The target is an Asp23/Gls24 family envelope stress response protein from Bacillota.

Target sequence: MASSNKQDLSNKDTYQSVISSIACGVASQVEGVASVSYEVGYNGPAFTPSRKKRTSAITVTLMDDMATIDIAINVYYGYVIPQVVCDMQEQIKQAVESSTYYKVKAINVFVAGVVFND

Starting minibinder: MKMTKEEKKEKLKELLKEIQEVQLELAAEVVKKVGNFFLFISWEPDESDLKALEEYFESVAENIENDEKIKEKEKELKKIYKEYLEIKKELQ

Computed backbone of the complex, before any changes:
Amino acid sequence: MASSNKQDLSNKDTYQSVISSIACGVASQVEGVASVSYEVGYNGPAFTPSRKKRTSAITVTLMDDMATIDIAINVYYGYVIPQVVCDMQEQIKQAVESSTYYKVKAINVFVAGVVFND
Amino acid sequence: MKMTKEEKKEKLKELLKEIQEVQLELAAEVVKKVGNFFLFISWEPDESDLKALEEYFESVAENIENDEKIKEKEKELKKIYKEYLEIKKELQ
């Protein structure tokens, strides 16, 4: 007999995936964001982290009804980078809170580097 | 000596705005020096957010050790965060 309902246990994993997809899609559309990636794609390393390298550009942590989103991006040269990041954070917050019943506690953004427009 | 509950709530809103503004100013300076940066926006700051801030600055300490403008902004941001957390704790 099939288990009648496993959705409660997997719902957090599903919402982590949904929120990650929303964040990636929104970030990719923000003016000035070149890529959602931890790896710097131009002219060598621009980062010396205290932590080991990450395997994923986006990590979503859910606690109660709150989400914390860690996201790594590269930004195109010529943009006011802190404003690009702030705009991205606002758009991600709006998209997540309108599409789920999670509230966004924090969006932690690592700008891994600057990319020249091709 | 003690602020009222309403005064504490208003101060928290003011401090949150200051945290966001100082972070943007700090990020603008850090990206010029380091080539990357860690900028976080928290709408419900807590002790873990202050810890994250401290961890980031430890990770770039060598890169910024001779930049007094960044160090002054870092001190300012930490001070505002600690004040926010103290008032938040008193409100609860």

Nothing here has been assayed: the structures and all effects on binding are a model's predictions.

## Mutant 1

A27→T + S42→K scores below the starting design. Binder A27, in the first helix, makes no steady contact, while the loop residue S42 hydrogen-bonds to the backbone of target K105. The mutant has no reliable docking position. A new lysine beside K105 may be repelled, but either swap could be responsible.

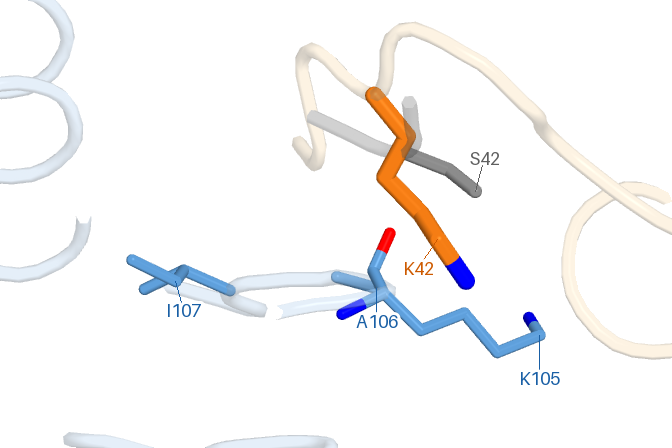
S42→K overlaid on the earlier pose near target K105, A106 and I107, with the old side chain gray, the new one orange and target residues blue. Throughout, dashed lines are the polar contacts of just the one model drawn; the text counts only contacts that most of the models share.

## Mutant 2

N36→I reduces predicted binding. In the loop before the binder's strand, N36 rests against target F110 and A112. Isoleucine might seem suited to these nonpolar neighbors, yet the complex becomes uncertain, perhaps because it fits the space poorly.

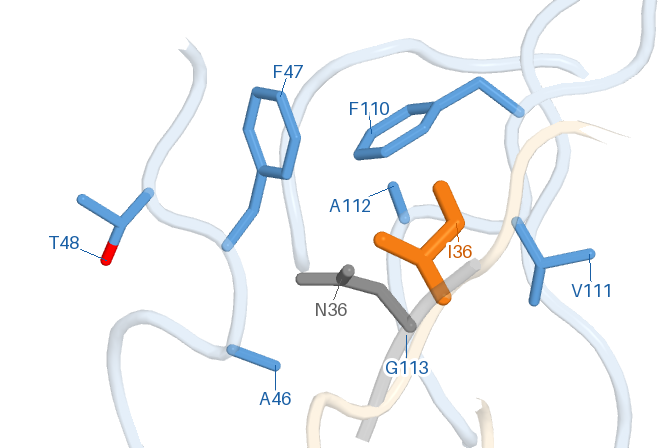
N36→I overlaid on the earlier pose near target F47, F110 and A112.

## Mutant 3

With L39→M + E55→F, predicted binding is reduced. The strand residue L39 lies against target V85 and pairs its backbone with V109, while E55, in the second helix, only grazes target S50. No dependable complex emerges, so neither swap can be singled out.

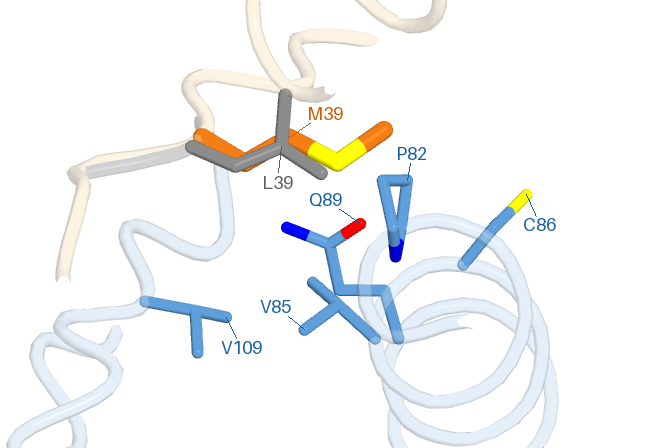
L39→M near target V85, Q89 and V109.

## Mutant 4

F38→N + E44→A scores below the working design, still the starting sequence. Binder F38, on the strand, covers target N108, and E44, in the following loop, brushes K105. Both swaps remove side-chain surface and one removes a charge, which may explain why the binder cannot be placed reliably.

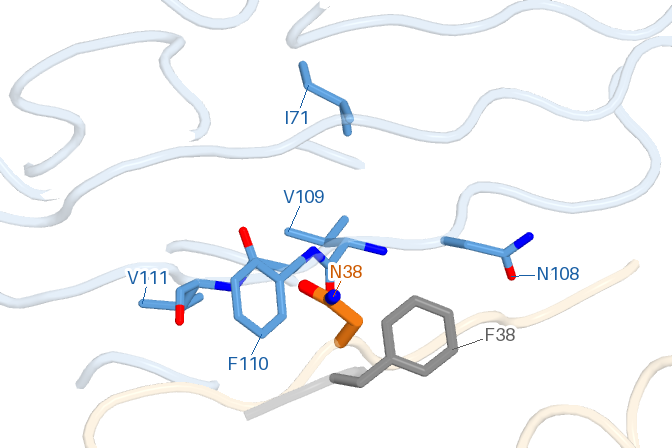
F38→N overlaid on the earlier pose near target N108, V109 and F110.

## Mutant 5

Predicted binding is reduced by A27→D + N36→Y. The mutant puts a charge into the binder's first helix and a large ring where N36 meets target F110 and A112. Either might disturb the fit, and the resulting pose is too uncertain to show which.

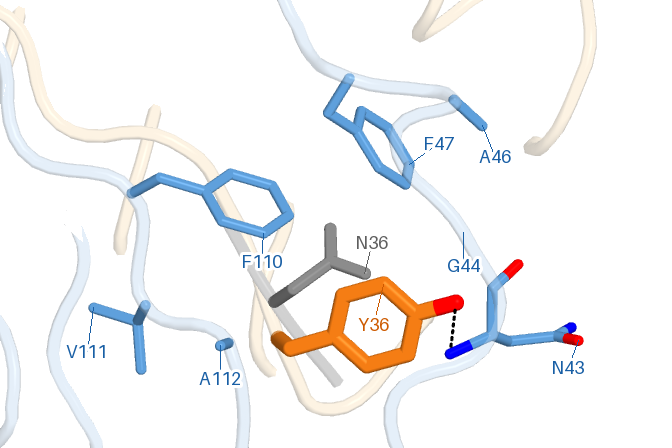
N36→Y near target F47, F110 and A112.

## Mutant 6

I41→Y leaves predicted binding essentially unchanged. Like isoleucine, tyrosine at this strand position touches target Q89 and forms a backbone hydrogen bond with I107. It also reaches C86, so there appears to be room for a ring along the target helix. The swap is not kept.

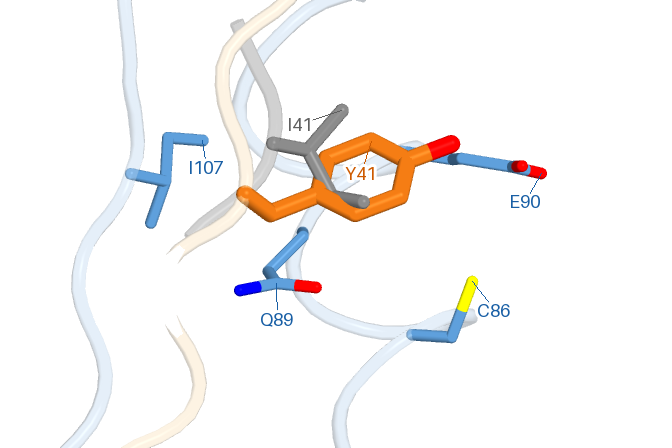
I41→Y near target C86, Q89 and I107.

## Mutant 7

A27→I scores about level with the working design and is set aside. Neither side chain holds a steady contact with the target, but the binder shifts. Its W43 gains a hydrogen bond to target Q89 while its F37 leaves target I81, changes that may offset each other.

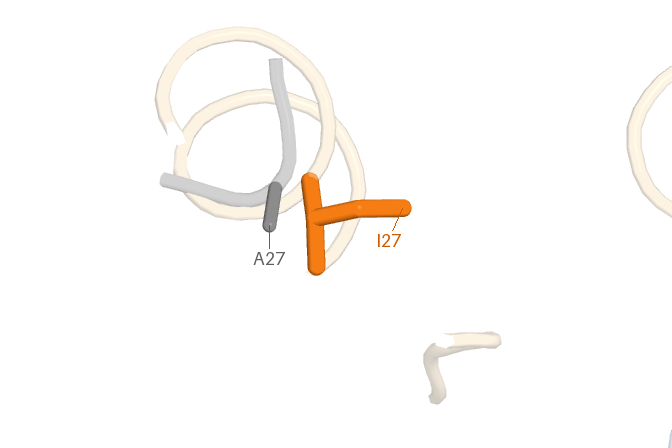
A27→I with the old binder overlaid on the new pose and no target residue close enough to draw.

## Mutant 8

F38→Y + E55→D reduces predicted binding. A hydroxyl is added to the binder ring lying on target N108, and the acid near target S50 is shortened. Both changes are conservative, and the original contacts do not explain why the docking becomes unreliable.

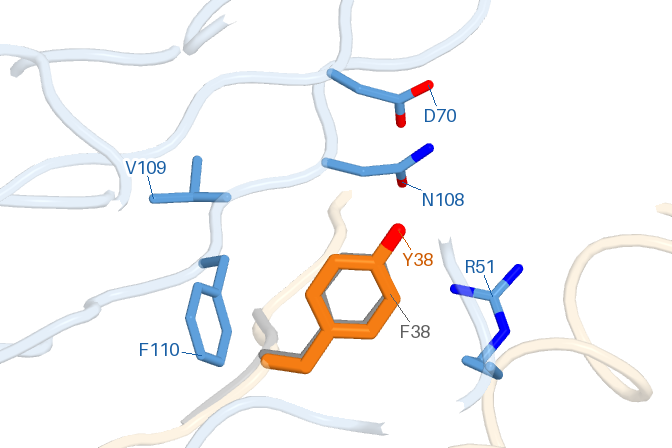
F38→Y near target R51, D70, N108 and F110.

## Mutant 9

The pair A28→W + E44→K scores below the working design. Binder A28 has no steady target contact, and tryptophan there could crowd the first helix. The other swap turns an acid near target K105 into a like charge. Both explanations are tentative, since no clear binding mode remains.

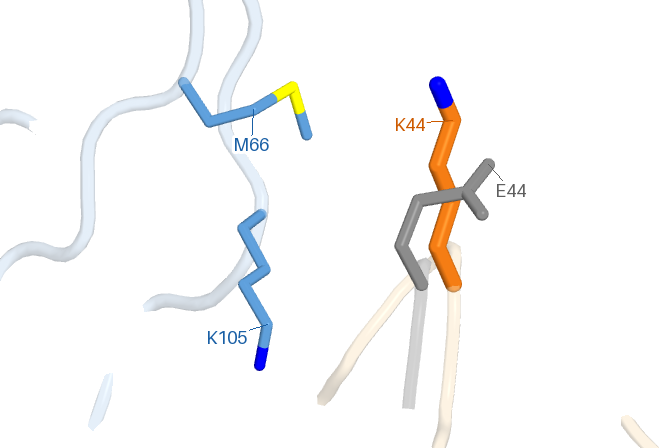
E44→K near target M66 and K105.

## Mutant 10

For N36→K + W43→I, predicted binding is reduced. Binder W43, in the loop after the strand, spans target K93, V104, A106 and I107, and its backbone bonds to K105. Isoleucine offers less surface, while lysine at 36 brings a charge toward target F110. The pose is uncertain, leaving their separate effects unknown.

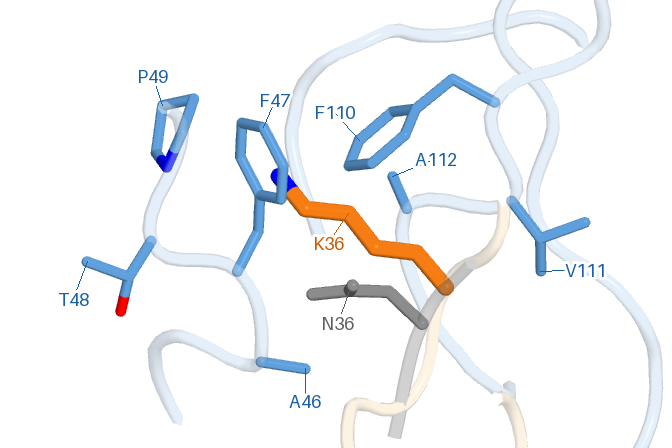
N36→K overlaid on the earlier pose near target F47, F110 and A112.

## Mutant 11

L39→G + F40→M leaves predicted binding much as it was and is not kept. Binder G39 gives up leucine's contact with target V85, but its backbone still pairs with V109 and now bonds to Q89. M40 only skims N108, where phenylalanine sat closely, while binder I41 gains contact with target I107. Backbone pairing seems able to hold the strand despite the lost bulk.

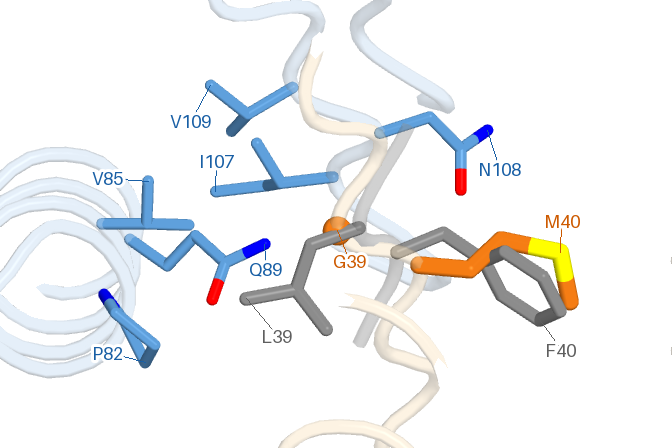
L39→G + F40→M near target V85, Q89, N108 and V109.

## Mutant 12

L39→Y + W43→F scores below the working design. The binder side chain facing target V85 grows, and the ring over K93 and V104 shrinks. No convincing complex forms. Crowding at 39 would fit the results with methionine and glycine, but each came with a second swap.

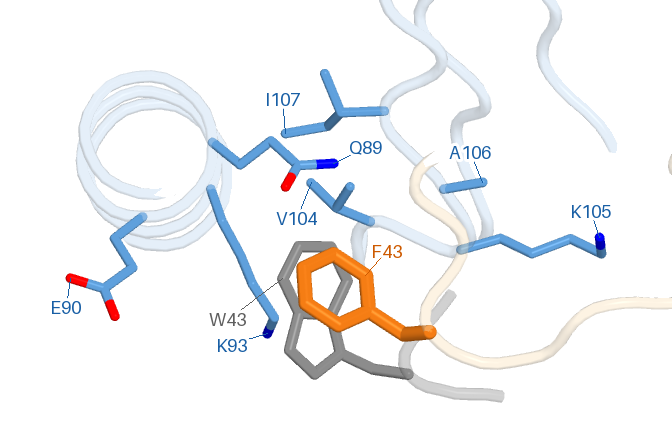
W43→F near target K93, V104, A106 and I107.

## Mutant 13

F37→D reduces predicted binding. At the start of the binder's strand, F37 nestles against target I81 and V111 and pairs its backbone with V111. With aspartate, the binder finds no dependable position, probably because a small charged group is poorly suited to this hydrophobic patch.

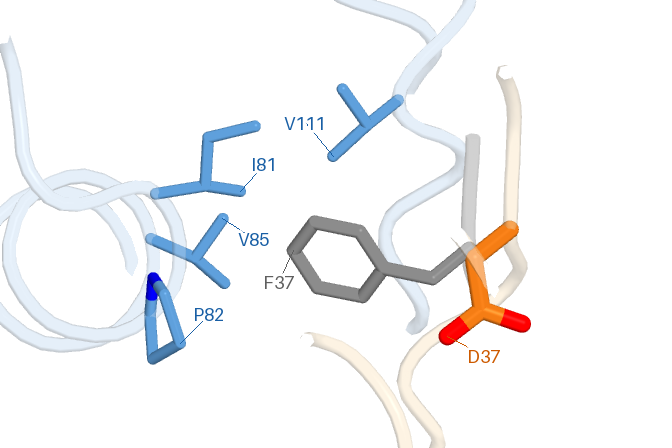
F37→D near target I81, P82, V85 and V111.

## Mutant 14

N36→V + F40→R improves predicted binding and becomes the working design. Binder V36 keeps the contact with target F110 and trades A112 for target Y42. R40 lies against N108 as phenylalanine did and adds a hydrogen bond to it, despite the nearby positive charge of target K105. The backbones of binder L39 and E44 also gain hydrogen bonds, to Q89 and K105 respectively. This richer polar network may explain the gain, though the two swaps arrive together.

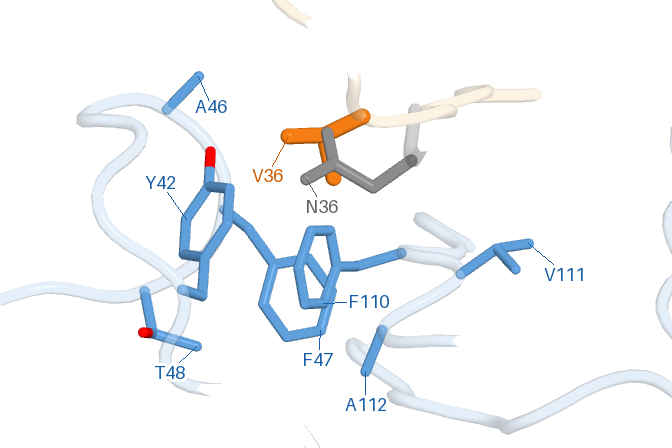
N36→V near target Y42, F47, F110 and A112.

## Mutant 15

I41→Y, now alongside V36 and R40, scores far above the working design and is carried forward. The contacts do not explain this: binder Y41 keeps the backbone bond to target I107 but lacks isoleucine's contact with Q89, and binder E44 loses touch with target M66. The same swap was neutral in mutant 6, so its value appears to depend on the surrounding sequence.

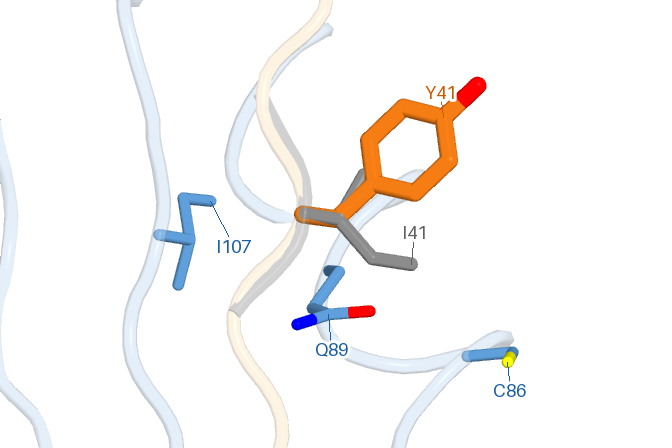
I41→Y near target C86, Q89 and I107.

## Mutant 16

With V31→Y + W43→P, predicted binding is improved, and both swaps join the working design. From the binder's first helix, Y31 reaches target I81, where valine had no steady contact. P43 retains only K93 from tryptophan's broad footprint and, lacking an amide hydrogen, can no longer donate a backbone hydrogen bond. Binder Y41, however, now settles against target Q89 and K93. Proline may make room for that ring or stiffen the loop, but its share of the gain cannot be separated from that of Y31.

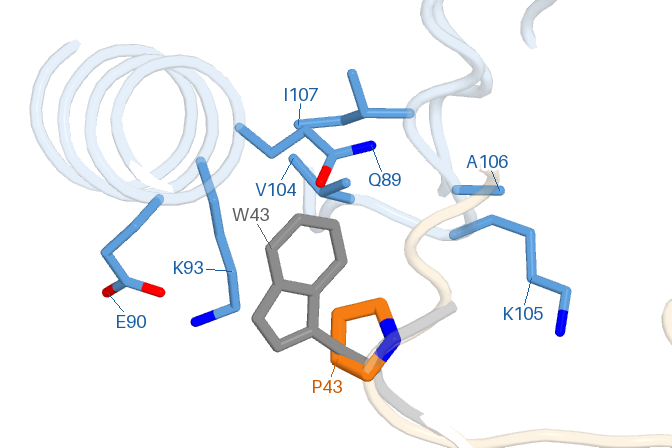
W43→P near target Q89, K93, V104 and I107.

## Mutant 17

F38→S + Y41→K scores far below the working design. Binder F38 covers target N108, V109 and F110, while Y41 meets Q89 and K93 and pairs with I107. Neither replacement holds a steady contact. The binder shifts, pulling its Y31 off target I81 and its F37 off P82 and V85. One or both rings probably keep the strand seated, and lysine may also be repelled by target K93.

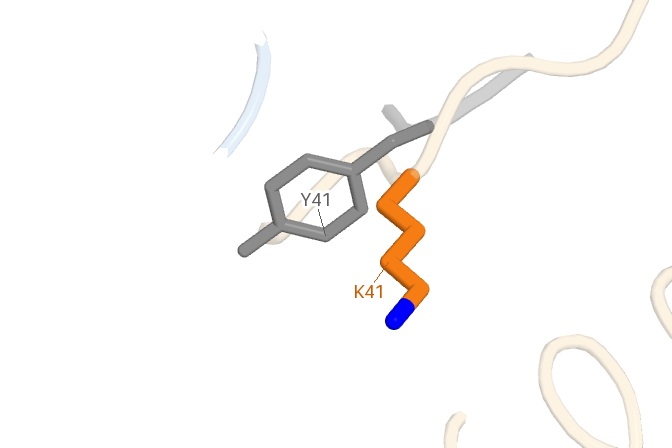
Y41→K with the old binder overlaid on the new pose and no target residue close enough to draw.

## Mutant 18

Predicted binding is greatly reduced by R40→M. Methionine still lies against target N108 but loses the hydrogen bond to it. Binder E44 also loses its backbone bond to target K105, although Y41 gains contact with I107. This single swap suggests that, in the working design, arginine's hydrogen bonding outweighs any repulsion from K105.

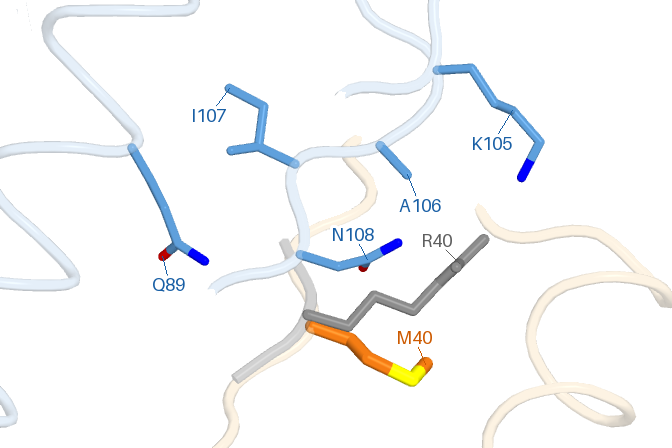
R40→M near target K105, I107 and N108.

## Mutant 19

R40→L + E55→R greatly reduces predicted binding. Leucine cannot supply the side-chain hydrogen bond to target N108, and binder position 55, which grazes target R51, now carries a matching positive charge. The pose is unreliable. Losing R40 could be enough, as mutant 18 suggests, but repulsion may contribute.

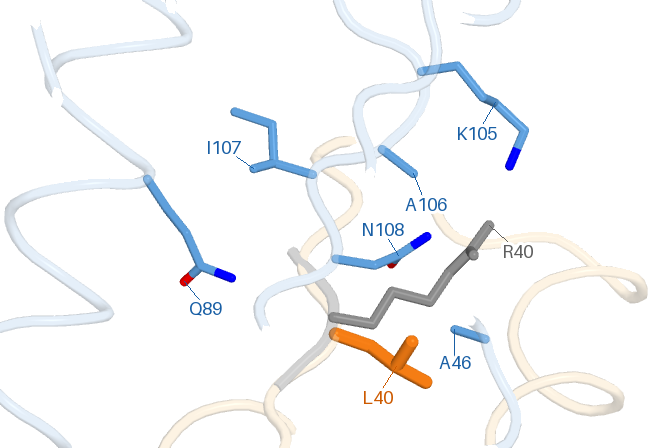
R40→L near target K105, I107 and N108.

## What the predictions favor

The best design is mutant 16, carrying V31→Y + N36→V + F40→R + I41→Y + W43→P. It scores far above the start, and its interface is predicted with confidence.

Final minibinder: MKMTKEEKKEKLKELLKEIQEVQLELAAEVYKKVGVFFLRYSPEPDESDLKALEEYFESVAENIENDEKIKEKEKELKKIYKEYLEIKKELQ

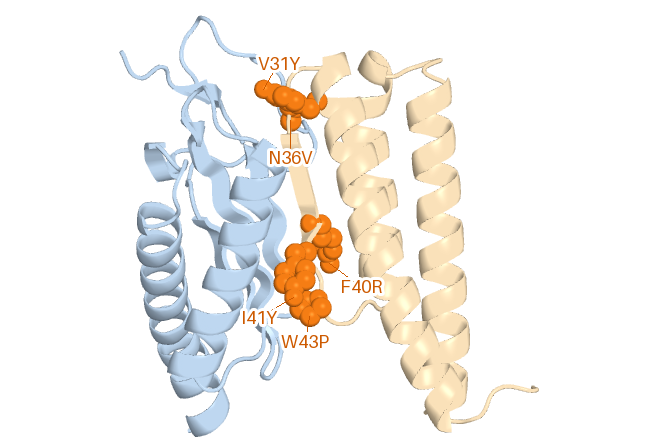
The whole final complex, with the target pale blue, the binder pale orange and side chains that differ from the start shown as orange spheres.

The predictions favor a binder strand that extends the target's sheet, with the backbones of positions 37, 39 and 41 bonded to target V111, V109 and I107. Binder F37 covers the hydrophobic patch of target I81, P82, V85 and V111, flanked by L24 and Y31. Y41 lies along target Q89 and K93, with P43 beside it. On the strand's other face, F38 covers target N108 through F110, and position 40 favors arginine, which both touches and hydrogen-bonds to N108.

Around this core, binder V36, V60 and N63 meet target F47. Acidic side chains complement the target's positive charges: binder D46 and D49 form salt bridges with K105, and E58 with R51.

The clearest swaps to avoid, each tested alone, are aspartate at 37, isoleucine at 36 and methionine in place of R40. Paired swaps also caution against replacing F38, enlarging L39, or putting lysine at 41, 42 or 44, near the target's own lysines.